The binder covered a largely helical face of a ferredoxin from Ktedonobacteraceae, where leucine, methionine and valine side chains lay among charged ones. In this document, structures and binding effects alike are computed, and none was observed experimentally.

Target sequence: MAESSSPLTGQVQDTIRDCLRCHTACMESAVIAKQKQAAHGNVMLDCSELALVTAHMLLRDSPLAGYACQACSSACAHCADVASRIGDTDCANACRACENACTQLVKMVPF

Starting binder, a 63-residue minibinder: DEEVAQAAVAAYIEFIRQLQEEIDERRDENDEAFSPEERRQILADNSEFGQAVLAAFREWLRN

Structure prediction before any mutation:
């Protein structure tokens, strides 16, 4: 991860925000899935947990955050597709934003 | 209890939304990042509150 005085700092903060939005949107979707006994609840929970872990690692300036971003980006892409199919536009948008933010951050980090 | 779990989840989500708004405000107005001290405080607040809620939420979804 780049130092706090670099252009990377802005991307890190944006990624934290987007991961937190994805985290809460996926939690809300999982609540609805549980109430309707819909199968997508576990996928939404998994994405929610990955997003939060990613946000926490970024907040800690963890040298391991790149691995979390890779996993989170893939999970968010899947969850955005699921959310779109069930008509949960807010969750789909949050997941797409998180996917994009994580992907951009991974491009900036040596791996 | 389902009502208690749902209320806790809602309160947690609102807490996170307020943090998201603060991040947006800083980016929009001053293009400022959080300082290292601010990031440590955010992490501490989220870890303490969030761990309990997420554990209960996970258990509730399993039932």
């Amino acid at each position: 991860m780049a130092e706090s005085s670099s252009p990377l700092t802005g991307q890190v903060q944006d990624t934290i925000r987007d991961c937190l939005r994805c985290h809460t949107a996926c939690m809300e979707s999982a609540v609805i899935a549980k109430q309707k006994q819909a199968a997508h609840g576990n996928v939404m929970l998994d994405c929610s947990e990955l997003a939060l872990v990613t946000a926490h690692m970024l907040l800690r300036d963890s040298p391991l955050a790149g691995y979390a971003c890779q996993a989170c980006s893939s999970a968010c892409a899947h969850c955005a597709d699921v959310a779109s199919r069930i008509g949960d536009t807010d969750c789909a948008n949050a997941c797409r934003a998180c996917e994009n933010a994580c992907t951009q951050l991974v491009k900036m980090v040596p791996f | 209890d389902e009502e208690v779990a749902q209320a806790a989840v809602a309160a947690y989500i609102e807490f996170i939304r307020q943090l998201q708004e603060e991040i947006d405000e800083r980016r929009d107005e001053n293009d400022e990042a959080f300082s290292p001290e601010e990031r440590r405080q955010i992490l501490a607040d989220n870890s303490e509150f969030g761990q309990a809620v997420l554990a209960a939420f996970r258990e509730w979804l399993r039932n």

The binder's first helix ran along target residues G10 to E28, a loop passed the target's Q13, and the second helix reached from the target's D61 across to its K34. Each design was built on the best so far, the incumbent, and compared with it. Edited residues always belong to the binder, and the partners they touch belong to the target.

The first design was R27Y + L43F. R27, in the first helix, had touched G10 and formed a salt bridge with D14, while L43, in the second, lay against H56, L59 and R60. The variant was dropped, being predicted to bind worse. It could not be placed reliably on the target. Tyrosine cannot replace the charge pairing with D14, a plausible cost, though the edits were not separated.

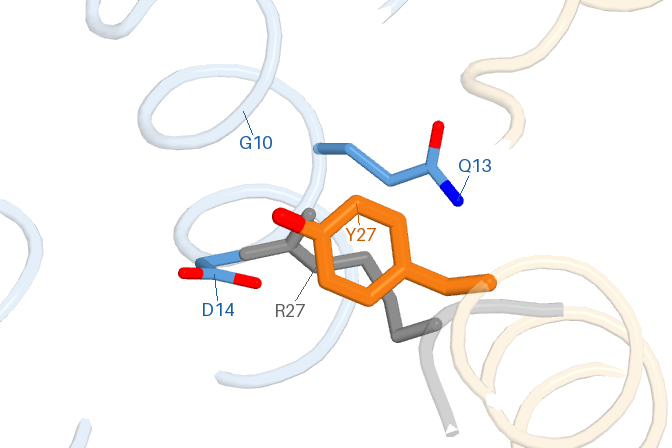
R27Y beside target G10, Q13 and D14, with the old side chain gray, the new one orange and target residues blue. Here and below, any dashes link polar atoms that lie close in one sampled model; the discussion ignores those that don't recur across predictions.

R17K + L54M changed a first-helix salt bridge to E28 and a second-helix leucine resting on M27 and L52. The outcome was a more stable modelled complex, and this became the incumbent. K17 kept the bridge, while M54 gave up L52 and reached H23, M27 and E49. Flexible methionine may have fitted this patch better than branched leucine.

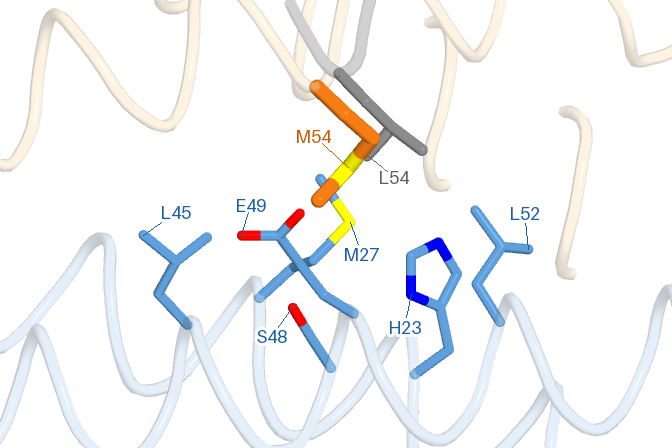
L54M among target H23, M27, E49 and L52.

K17R + L19M restored arginine opposite E28 and replaced a first-helix leucine that touched the target's L20. Against the incumbent, predicted binding was weaker. Both new residues kept the same partners, so the contacts did not explain the loss.

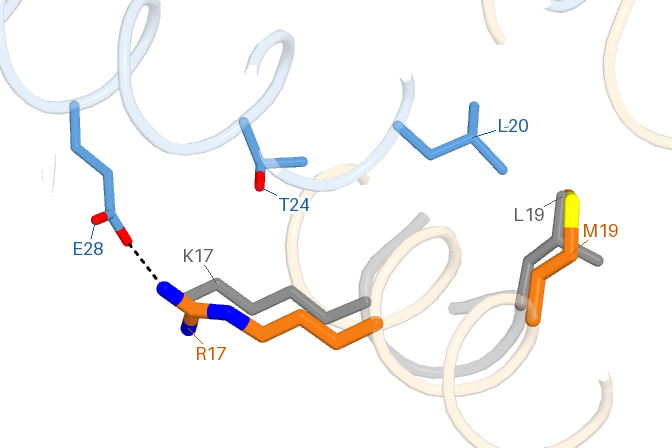
K17R and L19M with target L20, T24 and E28.

R58Y + L61Y altered the end of the second helix, where R58 had leaned on L45 and paired with E49, and L61 had touched A30, K34 and L45. With these edits, affinity was expected to decrease. Y58 offered E49 a hydrogen bond in place of a salt bridge. Y61 added contacts with G41 and K34, but the binder's M54 lost E49 and its N63 lost a backbone hydrogen bond to K34. The rings may have displaced their neighbours.

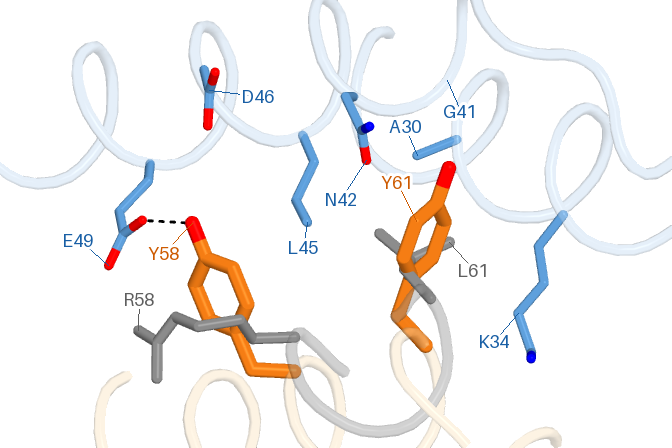
L61Y and R58Y near target A30, K34, L45 and E49.

R39H + F57H touched both ends of the second helix. R39 had hydrogen-bonded to the L58 backbone, lain against L59 and paired with D61; F57 had covered M27, A30, V31 and L45. This variant was dropped, with far worse predicted binding and no dependable placement. Histidine probably lacked both the reach and charge of arginine and the nonpolar surface of phenylalanine.

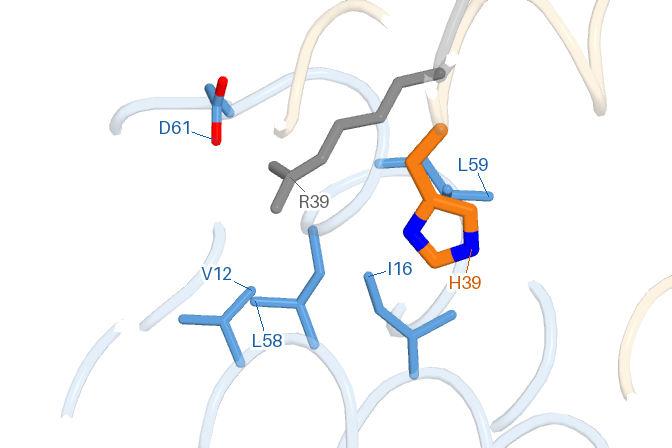
R39H laid onto the earlier design's pose, near target L58, L59 and D61.

I42P + R58I replaced second-helix contacts with L59 and with L45 and E49, respectively. The result was a greatly destabilized complex in the prediction, its arrangement uncertain. Proline tends to break helices and isoleucine cannot pair with glutamate, so either could have been responsible.

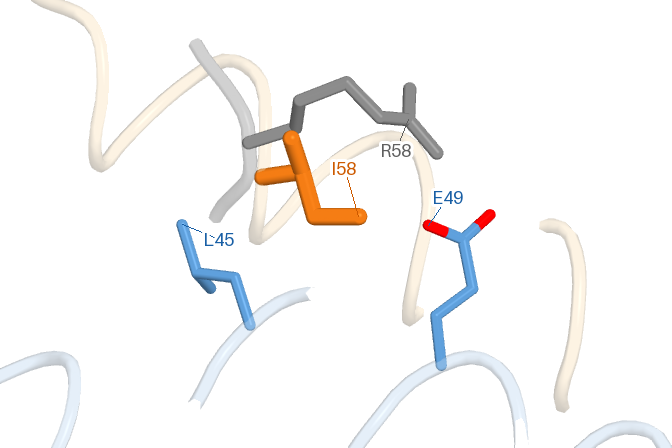
R58I beside target L45 and E49.

F34Y + I42F changed a loop residue that held Q13 through both side chain and backbone, along with the isoleucine on L59. Computed binding was weaker than the incumbent's. Y34 kept only the backbone hydrogen bond, F42 still met L59, and the binder's L19 lost the target's L20. The extra bulk may have shifted the fit.

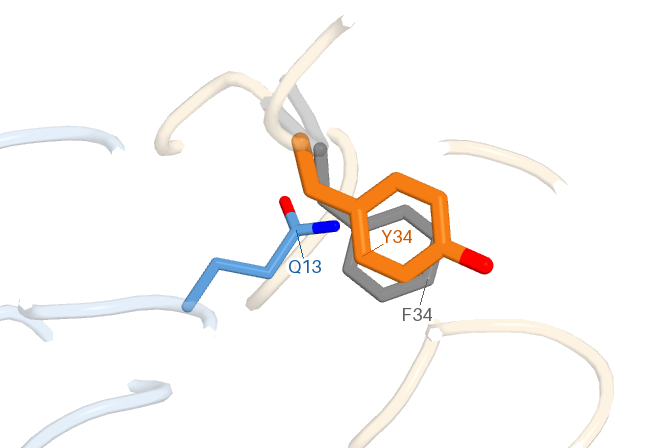
F34Y next to target Q13.

F15L + N63Q edited a first-helix residue with no consistent partner and the terminal residue, whose backbone hydrogen-bonded to K34. Affinity was expected to increase, and both edits were carried forward. L15 stayed off the target, Q63 kept the bond, and the binder's A33 came against Q13. Such small contact changes gave no clear reason for the gain.

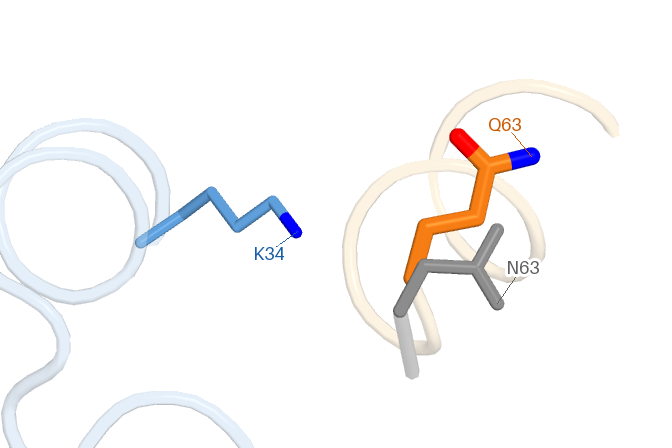
N63Q next to target K34.

L43P + R58H replaced the leucine on H56, L59 and R60 and the arginine paired with E49. The variant was predicted to bind far worse and was dropped. No trustworthy arrangement emerged, plausibly because a proline inside the helix again coincided with removal of that positive charge.

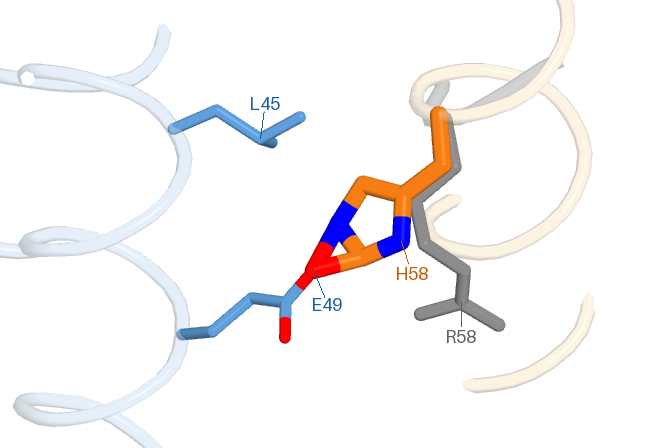
R58H beside target L45 and E49.

L43F + F57M changed the same leucine and the phenylalanine over M27, A30, V31 and L45. These edits stabilized the modelled complex, giving a new incumbent. Both residues kept their partners. Elsewhere the binder's S47 gained H56 and its M54 gained L45 and S48, while R58 and L61 loosened against E49 and A30. A slimmer residue at 57 may have let the helix settle. Phenylalanine was evidently acceptable at 43 here, which cast suspicion on R27Y in the first design.

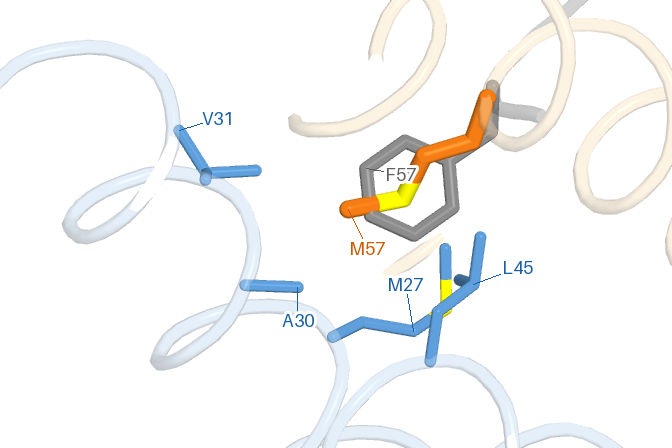
F57M among target M27, A30, V31 and L45.

E32P + F43R changed a loop residue that only grazed E3 and Q13, and the ring on H56, L59 and R60. Relative to the incumbent, predicted binding was far weaker, with no reliable placement. Arginine would have brought positive charge beside R60, and proline may have distorted the loop.

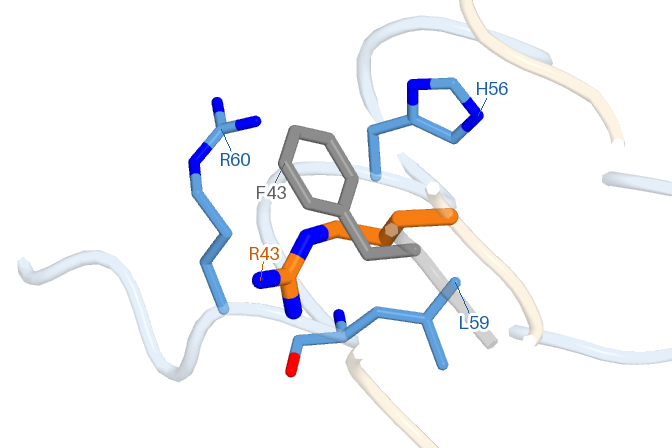
F43R near target H56, L59 and R60.

Q20A + E21D lay in the first helix. Q20 had touched the target's L20 and R21 and hydrogen-bonded to T24 and the L20 backbone; E21 had no regular partner. Here affinity was expected to rise, and the design took over as incumbent. A20 touched only R21, with which D21 now formed a salt bridge. The binder's K17 also gained T24, and its L61 gained N42. The new charge pair, perhaps given room by alanine, may have outweighed the lost hydrogen bonds.

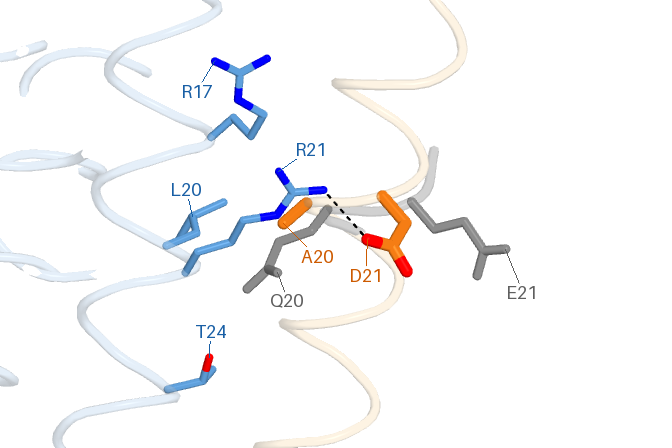
Q20A and E21D facing target R17, L20, R21 and T24.

M57K + L61Y replaced the methionine on M27, V31 and L45 and the leucine on K34, G41, N42 and L45. This variant was dropped for far worse predicted binding. K57 retained only L45. Y61 kept K34 and L45 and hydrogen-bonded to the A30 backbone, but the binder's M54 and R58 both lost L45. A charge on this nonpolar patch was a likely cost, though L61Y had also featured in an earlier loss.

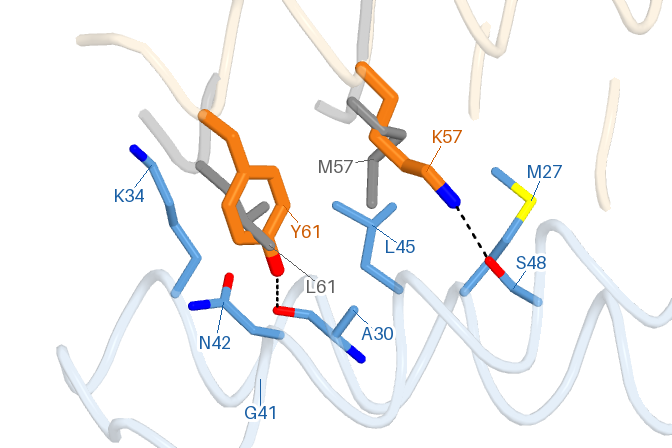
L61Y and M57K near target M27, A30, K34 and L45.

A8L + D24E + A33G + F34L spanned the first helix and loop. A8 had no lasting contact, D24 paired with the target's R17 and R21, and A33 and F34 both touched Q13. The outcome was a stabilized complex in the model, and all four edits were kept. L8 remained off the target, E24 held both bridges, G33 merely brushed Q13, and L34 kept just the backbone hydrogen bond. The binder's I23 lost R17. With no contact gained, the improvement went unexplained.

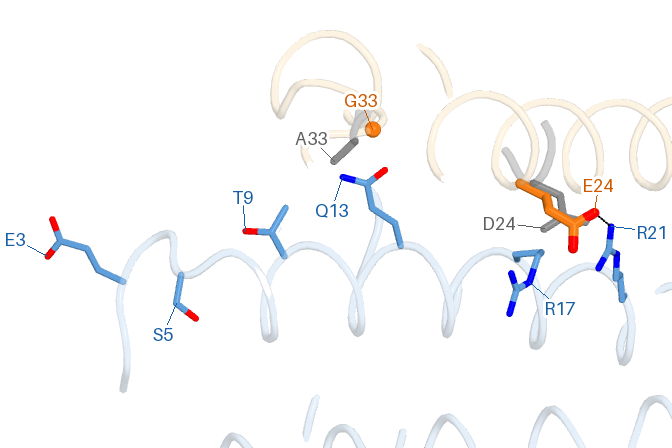
D24E and A33G with target Q13, R17 and R21.

Y12P + L34M + Q51N + M57Y came next. Y12, in the first helix, had hydrogen-bonded to H23 and lain against it and M27; L34 bonded to Q13; Q51 skimmed L52 and H56; and M57 covered M27, V31 and L45. Computed binding was far weaker than the incumbent's. P12, M34 and Y57 held no consistent partners, N51 only grazed R60, and the binder's M54 lost M27 and L45. Proline in place of a well-engaged helical tyrosine was a likely contributor to this broad disruption.

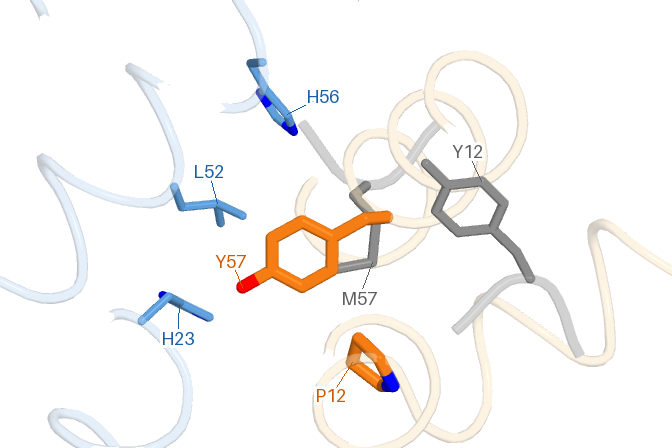
M57Y and Y12P with target H23, L52 and H56, the old binder laid onto the new pose.

D31N + R39M changed a loop residue without a regular partner and the arginine engaging L58, L59 and D61. Affinity was expected to fall. N31 stayed clear of the target, while M39 touched I16 and L59 but made neither polar interaction. Among other shifts, the binder's E24 lost its bridge to R17. Added nonpolar contact apparently did not compensate.

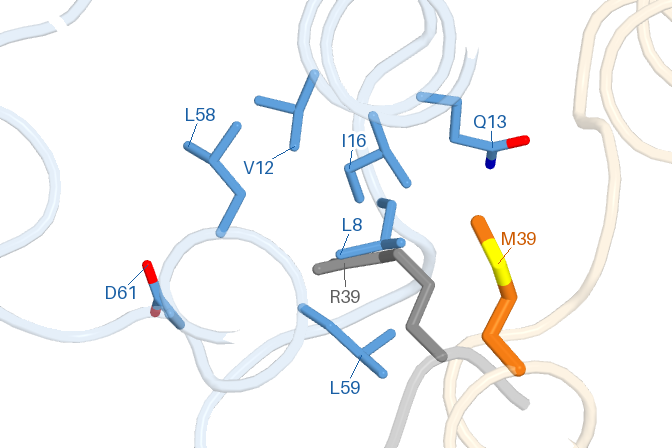
R39M near target I16, L58, L59 and D61.

E24D + R39Y shortened the acid paired with the target's R17 and R21 and again replaced the arginine paired with D61. The variant was dropped, predicted to bind far worse. D24 kept both bridges, whereas Y39 met L8 and L59 without the polar links, and the binder's I42, F43 and S47 lost L59, R60 and H56, respectively. That pointed toward position 39, without isolating it.

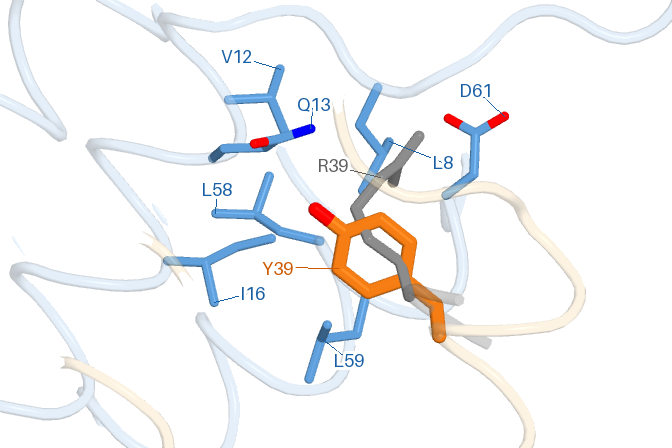
R39Y near target L8, L58, L59 and D61.

R39N + G50F replaced that arginine and a second-helix glycine that lay just within reach of L52. These edits destabilized the modelled complex. N39 hydrogen-bonded to Q13 and touched L59, and F50 gained L52 and H56, but the binder's E32 lost its bond to Q13 and F43 lost L59. As with the other replacements at 39, losing the links to L58 and D61 was a likely cost.

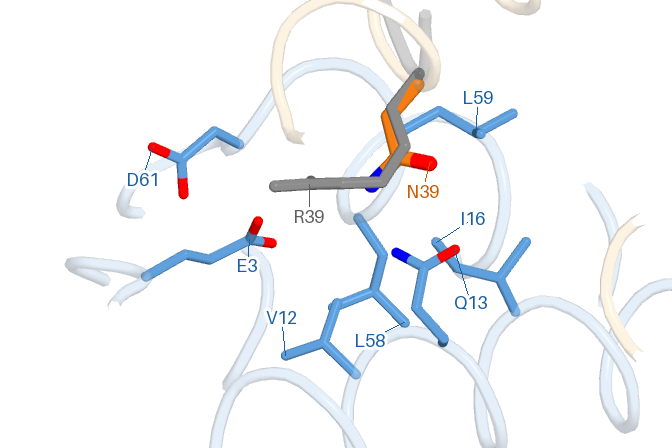
R39N near target Q13, L58, L59 and D61.

I13V + I23M changed first-helix residues resting on T24, M27 and E28, and on Q13, respectively. Predicted binding was about equivalent to the incumbent's, so neither edit was kept. V13 held the same partners and M23 added I16. The binder's V9 and V53 gained M27, while K17 lost T24. Both positions seemed to tolerate modest nonpolar changes.

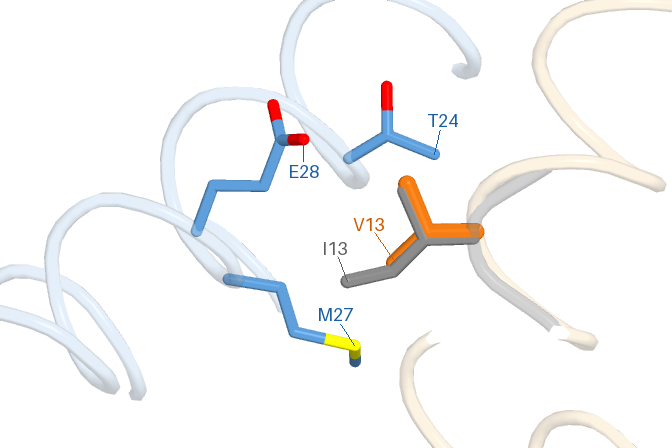
I13V against target T24, M27 and E28.

The best design was therefore the one produced by A8L + D24E + A33G + F34L, which also carried R17K, L54M, F15L, N63Q, L43F, F57M, Q20A and E21D. It had a confidently modelled interface and was predicted to bind far better than the start.

Final binder: DEEVAQALVAAYIELIKQLADEIEERRDENDEGLSPEERRQIFADNSEFGQAVMAAMREWLRQ

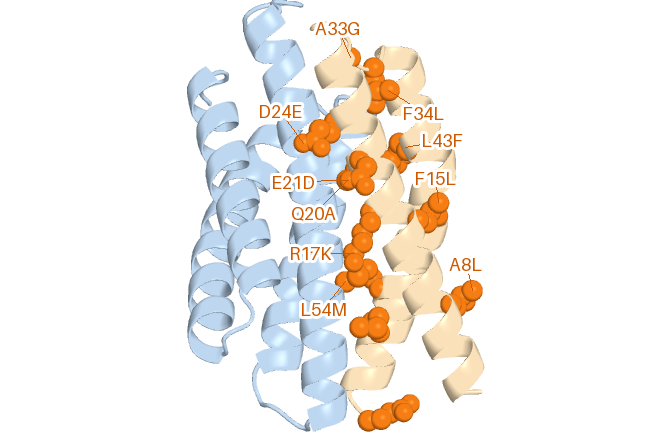
The whole final complex, with the target pale blue, the binder pale orange and side chains that differ from the start as orange spheres.

The predictions favored nonpolar cover for the target's M27, V31 and L45, supplied by binder methionines at 54 and 57 and leucine at 61, with Y12, I13 and W60 around them. Binder I16 and L19 covered the target's L20, and I42 and F43 covered its L59. Around these patches they favored complementary charge: binder acids at 21 and 24 for the target's R21 and R17, and binder K17, R27, R39 and R58 for its E28, D14, D61 and E49. Binder backbone hydrogen bonds held Q13 and K34 at either end.

The predictions disfavored prolines in the helices, replacing the arginines at 27, 39 or 58, basic residues at 43 or 57, histidine or tyrosine at 57, and tyrosine at 61. Every design changed several residues, so these preferences rested on combinations, and keeping R39 was the most repeatedly supported.